# Mutations in a minibinder against a CinA C-terminal domain-containing protein

The target is a CinA C-terminal domain-containing protein from the PVC group.

Target sequence: MDKGRESLIEAIQSSGFQSVWAVTGGGVGAVHAMLAHPGASRFVLDIRIPYSPDALAGFLGKTPASSCSEDAARAMAQVAFDHASSLTHHALGIACTAALQTKRTRRGADRAHICIQSAGQTVCEKVDVAPGSRSQQDAFLSGVLLDRIAEFVGADQ

Starting binder sequence: GKEEAIAILERDFGEKVTDEEYEAMKEWFKKAYKKYKKKMEKGDKTVSRRYFNRITFYYNLLYA

Folding the sequences together gives this model.
């Protein structure tokens, strides 16, 4: 599993896509893993973390009904994709918005929405997140996010 | 065993796993496995193969 992650990241970086990410509420472990691995600039153009409600609304150009929803993730992916498209012909928009554990509260219903958009398709997925500390939940979600990016760009090896 | 499972969870989740967290994770993955196995059997296209494999990995780890 861990050895597979580095190989997966290398494959994503070699996919030919160049991406803009929008991440809020969770998934920052995936950002760290991608940027910490040599060669990240082949794949990453820009990463936005519009974390407050006002920042997210400004990022989207509208106030979403919920910051953690499929609709929000789709809107985030579209904005990210449009930004990437202004910079490259091989654009990818990557969005992750999550509602993870806060402080000492333990919840079994935490979740995320992932949307990934290219010129040819957009796919969205709701992710149920296992219980744990916020850090543990972010690690779980980040693994799922990297897996989904790899699947989208055909980096399955 | 439980000790091996905790070591893998700590490796993957990046911090120590308490006994309480271990039991909560165990119960959650059991429920998640049953839910997503049923969805896969029904041909639900909203279920990612990689997500289901990840759920299955932890379920098998915790109930081996």
């Amino acid at each position: 599993m861990d050895k597979g992650r580095e190989s997966l990241i290398e494959a994503i970086q070699s996919s030919g896509f160049q991406s803009v990410w929008a991440v809020t509420g969770g998934g920052v472990g995936a950002v760290h893993a991608m940027l910490a691995h040599p060669g990240a600039s082949r794949f990453v153009l820009d990463i936005r973390i519009p974390y407050s409600p006002d920042a997210l609304a400004g990022f989207l150009g509208k106030t979403p009904a919920s910051s953690c929803s499929e609709d929000a993730a789709r809107a985030m992916a579209q904005v990210a994709f449009d930004h990437a498209s202004s910079l490259t012909h091989h654009a990818l928009g990557i969005a992750c918005t999550a509602a993870l554990q806060t402080k000492r509260t333990r919840r079994g219903a935490d979740r995320a929405h992932i949307c990934i958009q290219s010129a040819g398709q957009t796919v969205c997925e709701k992710v149920d997140v296992a219980p744990g500390s916020r850090s543990q939940q972010d690690a779980f979600l980040s693994g799922v996010l990297l897996d989904r990016i790899a699947e989208f760009v055909g980096a399955d090896q | 065993g439980k000790e091996e499972a905790i070591a893998i969870l700590e490796r993957d989740f990046g911090e120590k796993v308490t006994d309480e967290e271990y039991e909560a994770m165990k119960e959650w993955f059991k429920k998640a496995y049953k839910k997503y196995k049923k969805k896969m059997e029904k041909g639900d296209k909203t279920v990612s193969r990689r997500y289901f494999n990840r759920i299955t990995f932890y379920y098998n780890l915790l109930y081996a």

All structures and effects on binding described here are computational predictions, not measurements.

## Trial 1: I55F

Ile55, in the binder's third helix, only grazes the target's Phe140. With I55F, predicted affinity is lower, and the starting design is kept. The new ring does pack against Phe140, but binder Tyr51 loses its contact with that residue. The larger side chain may displace a neighbor, offsetting small gains made by binder Glu15 and Arg54.

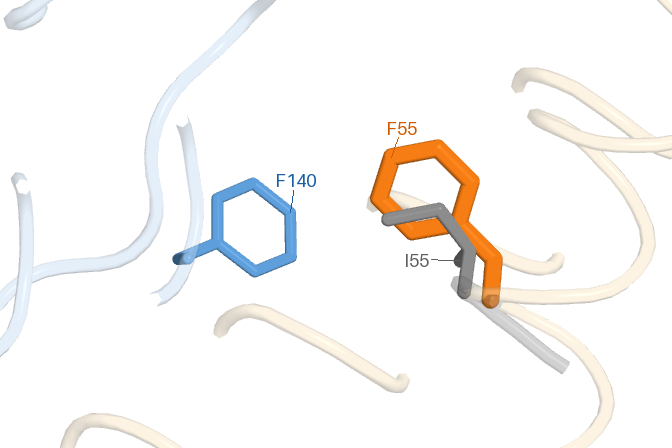
I55F beside target Phe140, with the old side chain in gray, the new one in orange and the target in blue. Only one of the repeated predictions is pictured each time, with dashes for its possible hydrogen bonds; the description keeps to bonds found in a majority of the models.

## Trial 2: A24E, W28F

Both mutations lie in the binder's second helix. Ala24 rests against the target's Pro131, and Trp28 covers the target loop from Asp128 to Pro131. Predicted affinity is much lower, and the pair is dropped. No reliable bound structure emerges. Adding a charge beside the proline while shrinking the aromatic ring could spoil this largely nonpolar patch, though the trial cannot separate the two effects.

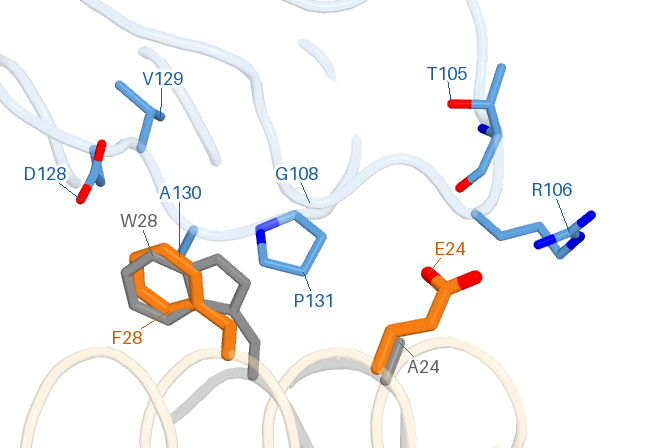
W28F and A24E near target Asp128 to Pro131, with Thr105, Arg106 and Gly108 also drawn.

## Trial 3: E20I, Y51F

Binder Glu20, in the second helix, has no lasting contact with the target. Tyr51, in the third, lies against target Val127, Phe140 and Val144 and hydrogen-bonds to the backbone of Asp128. Predicted affinity is essentially unchanged, so neither mutation is kept. Ile20 stays out of the interface, and Phe51, lacking the hydroxyl, retains only the Val144 contact. A new hydrogen bond from binder Ser48 to target Glu151 may compensate.

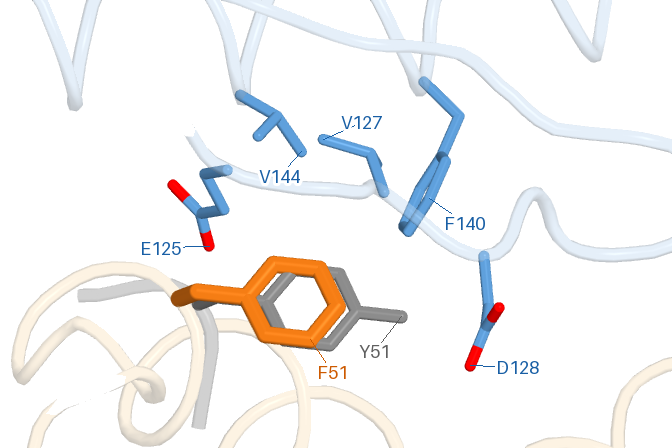
Y51F among target Glu125, Val127, Asp128, Phe140 and Val144.

## Trial 4: E21Q

Glu21, in the binder's second helix, forms a hydrogen bond with the target's Gln136. E21Q gives higher predicted affinity and becomes the best design so far. Gln21 keeps the same bond, so the contacts alone do not explain the gain. A neutral amide of the same length may be cheaper to withdraw from water than a carboxylate, and it removes a negative charge facing an acidic target surface.

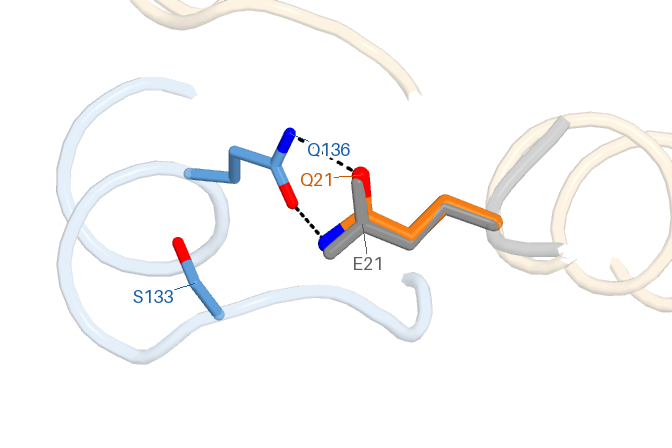
E21Q beside target Ser133 and Gln136.

## Trial 5: F13L, K35R

Phe13, in the binder's first helix, leans on target Gln136 and Phe140, while Lys35, in the second, forms a salt bridge with target Asp128. The pair leaves predicted affinity about the same and is not carried forward. Leu13 touches the same residues, and Arg35 preserves the bridge. Nonpolar bulk at position 13 and positive charge at 35 seem to matter more than exact shape.

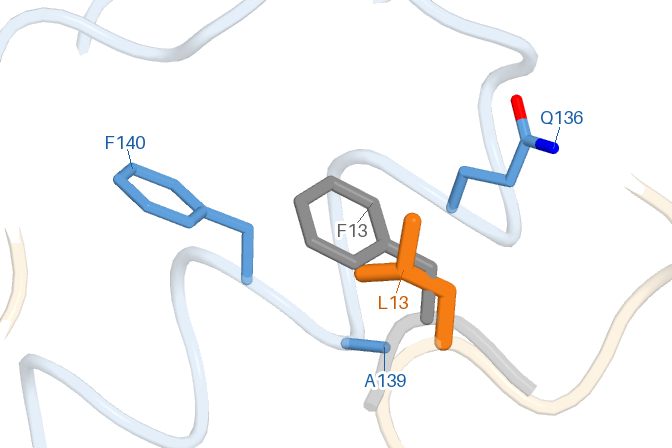
F13L with target Gln136, Ala139 and Phe140.

## Trial 6: K35M, R54S

Binder Lys35 pairs with target Asp128. Arg54, in the binder's third helix, lies over target Gly143, hydrogen-bonds to its backbone and forms a salt bridge with Asp147. Predicted affinity is far lower, and both mutations are discarded. The binder can no longer be placed with confidence. Neither methionine nor serine can form a salt bridge, so charge pairing is probably lost at separate sites, with each one's share unknown.

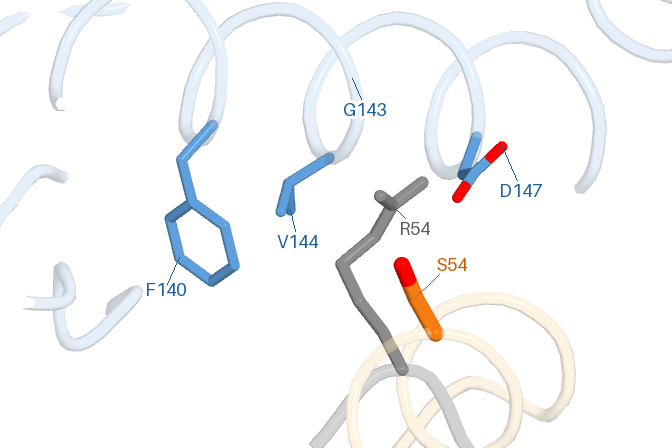
R54S facing target Phe140, Gly143, Val144 and Asp147.

## Trial 7: N60E

Asn60 sits late in the binder's third helix and makes no persistent contact with the target. There is no appreciable change in predicted affinity, and the E21Q design remains the best so far. Glu60 also stays clear of the target, which probably explains why the added charge matters so little.

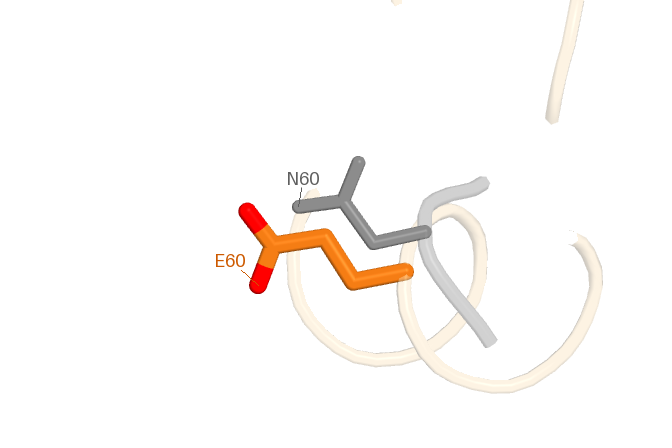
N60E, with no target residue close enough to be drawn.

## Trial 8: K16R, K31E, N53Q, N60E

Lys16, in the loop after the binder's first helix, hydrogen-bonds through its backbone to target Gln136. Lys31 in the second helix and Asn53 and Asn60 in the third do not consistently touch the target. Predicted affinity is higher, and all four mutations join E21Q in the best design so far.

Arg16 keeps the backbone bond and the others gain no contacts, leaving the improvement unexplained at the interface. More stable helices or a better charge balance within the binder are possibilities. N60E did little alone, and none of the others can be singled out.

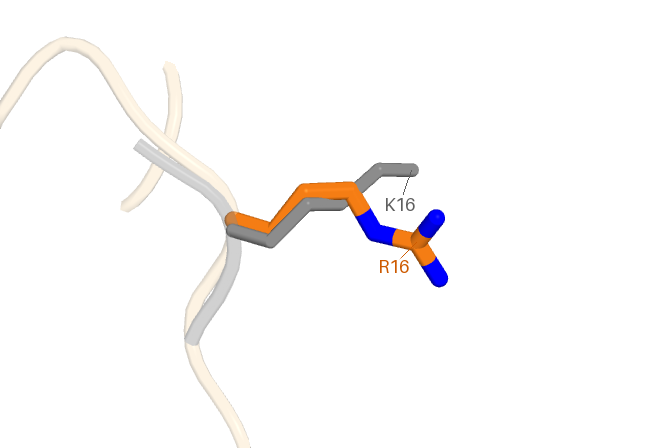
K16R, with no target residue near enough to appear.

## Trial 9: V17E, Q21N

Binder Val17, in the same loop, just brushes target Gln136, to which binder Gln21 is hydrogen-bonded. These mutations make predicted affinity much lower and are set aside. Glu17 gains a hydrogen bond to Gln136, but the shorter Asn21 hardly reaches it, and binder Arg16 loses its backbone bond. Reduced reach at position 21, a disturbed loop or both may outweigh the new bond.

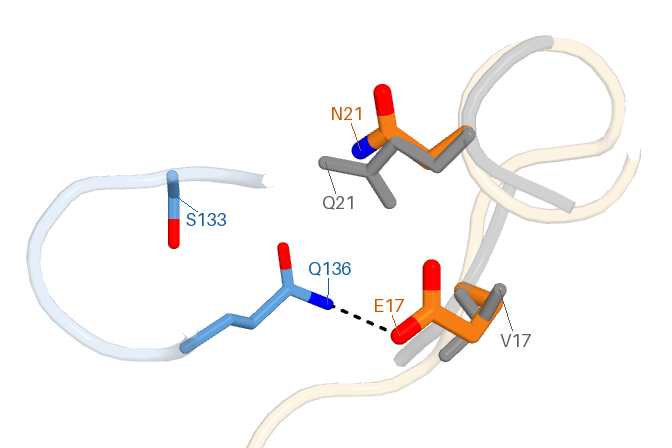
Q21N and V17E near target Ser133 and Gln136.

## Trial 10: F13M, S48P, R50Q, Y51Q

Binder Phe13 contacts target Gln136 and Phe140, and Ser48, in the loop before the third helix, skims target Glu125, Arg148 and Glu151. In that helix, Arg50 forms salt bridges with target Asp147 and Asp156 and touches Glu151. Tyr51 meets target Val127, Phe140, Val144 and the Asp128 backbone. Predicted affinity is about level with the best design so far, which is retained.

Met13 keeps only Gln136, and Pro48 settles against Glu125. Gln50 touches Glu151 and hydrogen-bonds to Asp156. Gln51 contacts Val127 and Val144 and hydrogen-bonds to Glu125 and the backbone of target Lys126. The new polar bonds plausibly balance the lost salt bridges and aromatic packing.

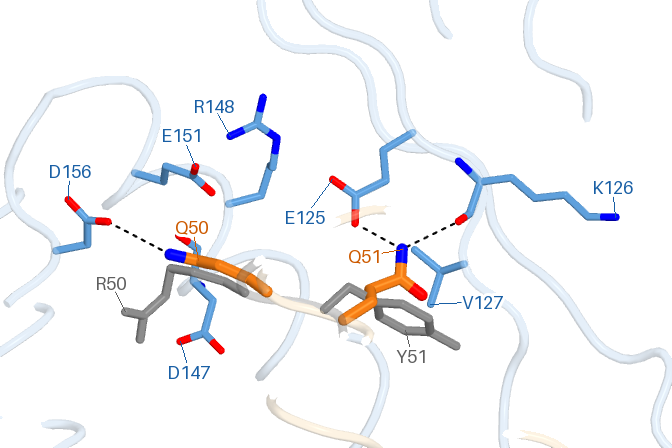
Y51Q and R50Q with target Glu125, Lys126, Val127, Asp147, Arg148, Glu151 and Asp156.

## Trial 11: E15L

Glu15, in the binder's first loop, hydrogen-bonds to target Ser133 and lies against Gln136. Predicted affinity is far lower with E15L, so glutamate stays. Leu15 packs against target Ser135 and Gln136 but cannot accept a hydrogen bond. Ser133 sits just before a target helix, whose exposed backbone NH groups generally suit a carboxylate, and nonpolar contact appears to be a poor substitute.

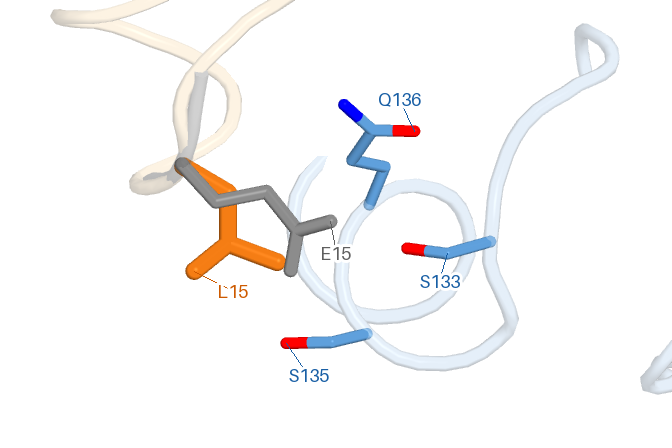
E15L beside target Ser133, Ser135 and Gln136.

## Trial 12: W28F

Binder Trp28 spans target Asp128, Val129, Ala130 and Pro131. On its own, W28F results in lower predicted affinity and is not kept. Phe28 touches the same residues, but binder Tyr36 loses its hydrogen bond to Asp128 and Tyr51 loses contact with target Phe140, while Ser48 gains contact with target Arg148. The broader indole may hold the helix in a better position. The loss is smaller than in trial 2, suggesting that A24E contributed there.

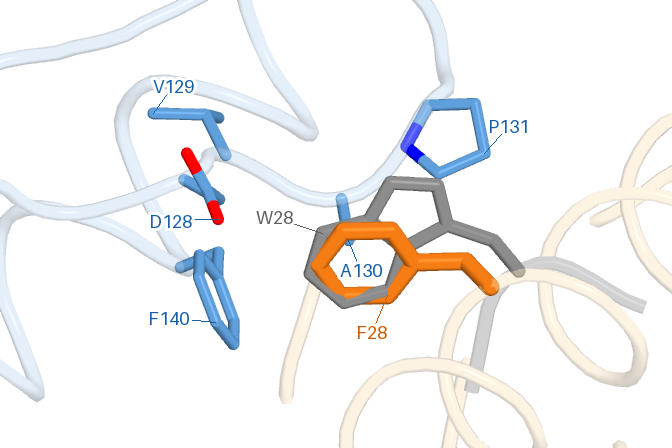
W28F against target Asp128 to Pro131 and Phe140.

## Trial 13: R50Y

Binder Arg50 lies along target Asp147, Glu151 and Asp156, forming salt bridges with the aspartates. Predicted affinity is lower for R50Y, and arginine is retained. Tyr50 rests on Glu151 and Asp156 without polar bonds, and binder Ser48 again meets target Arg148. Glutamine was tolerated among the mutations of trial 10 and bonded to Asp156, so this acidic patch may need a polar partner more than a charge as such.

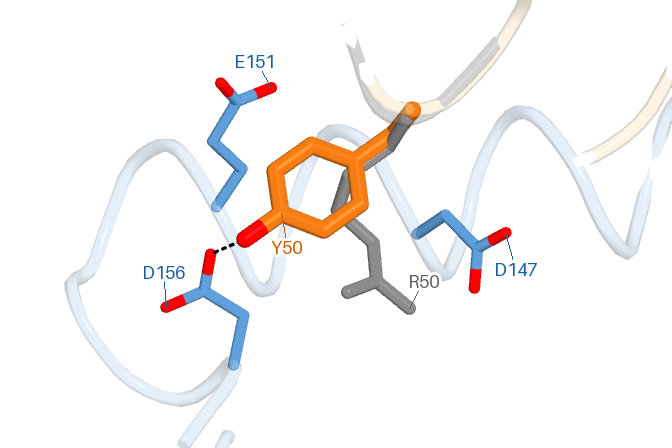
R50Y facing target Asp147, Glu151 and Asp156.

## Trial 14: G1S, W28F, K45E, T46K

Gly1, at the binder's N-terminus, and Lys45, in its second loop, make no regular target contact. Neighboring Thr46 lightly touches target Cys124 and Glu125, and Trp28 covers target Asp128 to Pro131. The combination has lower predicted affinity and is dropped.

Ser1 and Glu45 remain free, and Lys46 only grazes Glu125. Phe28 keeps the loop contacts, and the backbone of binder Arg50 gains a hydrogen bond to target Glu151, but binder Tyr36 again loses its bond to Asp128. The resemblance to trial 12 suggests that W28F could account for the decline.

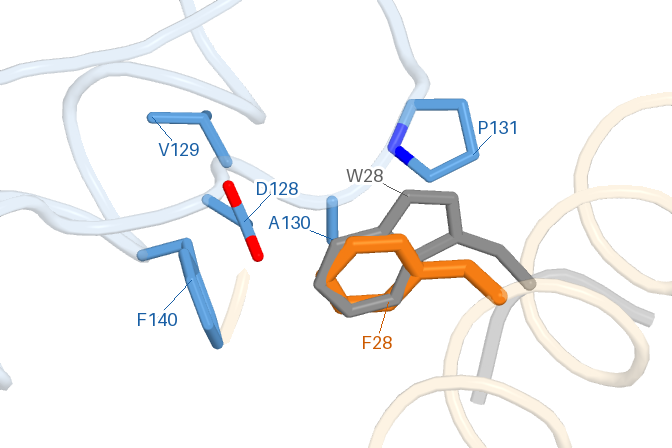
W28F with target Asp128, Val129, Ala130, Pro131 and Phe140.

## Trial 15: E15P, R54P

Binder Glu15 bonds to target Ser133 and touches Gln136. Arg54 lies over target Phe140 and Gly143, bonding to the Gly143 backbone and to Asp147. With both replaced, predicted affinity is much lower, and the prolines are discarded. No dependable complex is obtained. Proline cannot make either side chain's polar bonds, and at position 54 it probably also distorts the helix.

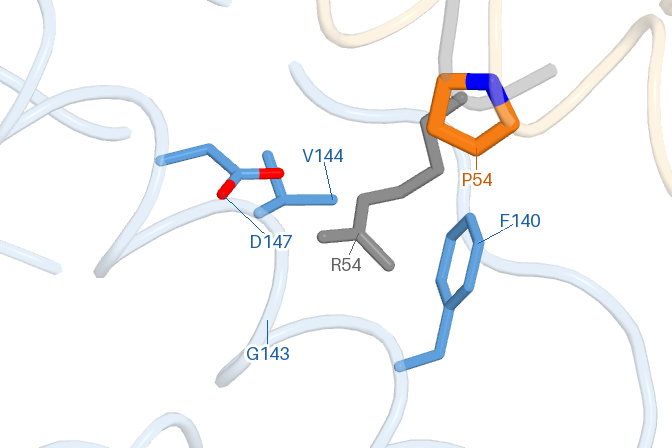
R54P near target Phe140, Gly143, Val144 and Asp147.

## Trial 16: F13Y, W28Y, S48T, R54F

Binder Phe13 contacts target Gln136 and Phe140, and Trp28 covers the loop from Asp128 to Pro131. Ser48 skims target Glu125, Arg148 and Glu151, while Arg54 bonds to Gly143 and Asp147. Predicted affinity is far lower, leaving the trial 8 design in place. The binding mode is too uncertain to assign contacts. Loss of the indole and of the arginine's polar bonds are likely causes, though no mutation is isolated.

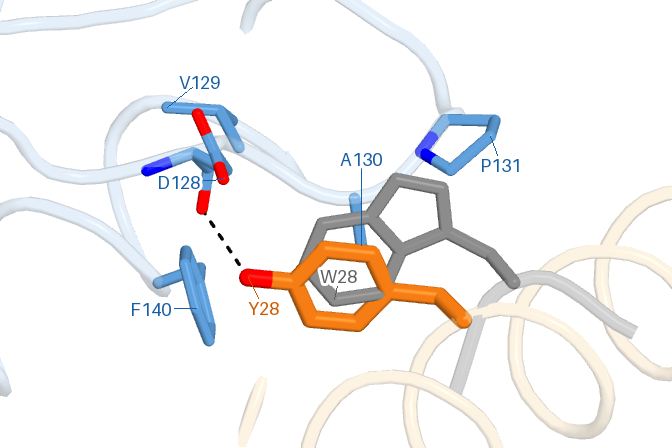
W28Y beside target Asp128 to Pro131 and Phe140.

## Trial 17: E15D, Q21Y

Binder Glu15 hydrogen-bonds to target Ser133 and touches Gln136, and binder Gln21 hydrogen-bonds to Gln136. Predicted affinity is higher, and both mutations are carried forward.

Asp15 preserves the glutamate's contacts, while Tyr21 trades the hydrogen bond for packing across target Pro131, Gly132 and Gln136. Binder Phe13 now reaches target Ala139, Met25 meets Ala130, and the Gly14 backbone bonds to Gln136 in place of Arg16. Binder Arg50 loses its bridge to target Asp156, and Tyr51 leaves Phe140. A closer fit around the target loop probably outweighs these losses, but neither mutation was tried alone.

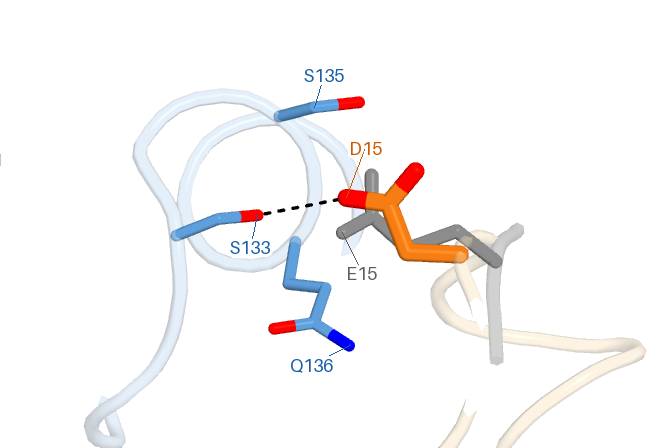
E15D with target Ser133, Ser135 and Gln136.

## The final design

The trial 17 design is the best overall. It differs from the start by E15D, K16R, E21Y, K31E, N53Q and N60E, has much higher predicted affinity, and its interface is modelled with confidence.

Final binder sequence: GKEEAIAILERDFGDRVTDEYYEAMKEWFKEAYKKYKKKMEKGDKTVSRRYFQRITFYYELLYA

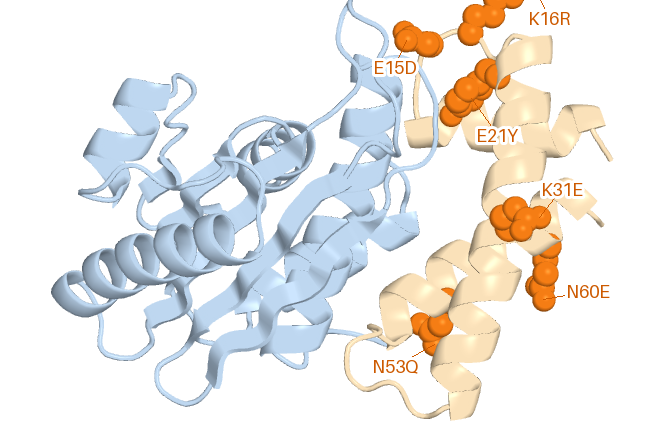
The final complex, with the target in pale blue, the binder in pale orange and side chains that differ from the start as orange spheres.

## What the predictions favor

The predictions favor nonpolar cover over the target's Asp128 to Pro131 loop and Phe140. Tryptophan at binder position 28 is preferred to phenylalanine, supported by Ala24, Met25 and Phe29. Position 13 suits phenylalanine and appears to tolerate leucine or methionine. At position 21, the best results come from long, uncharged side chains that reach target Gln136: glutamine, or tyrosine together with Asp15.

Polar anchors surround this patch. A carboxylate at binder position 15 bonds to target Ser133, while lysine or arginine at 35 and Tyr36 engage target Asp128. Binder Arg54 holds target Gly143 and Asp147, and every variant replacing it loses a clear binding mode, although always alongside other mutations. Position 50 favors a side chain that bonds to the nearby target acids, whereas 51 is more permissive.

The predictions argue against leucine at binder position 15, a smaller ring at 28, tyrosine at 50, phenylalanine at 55, and Glu17 combined with Asn21. Added packing is generally not expected to repay the loss of a well-placed polar anchor such as the bond to target Ser133.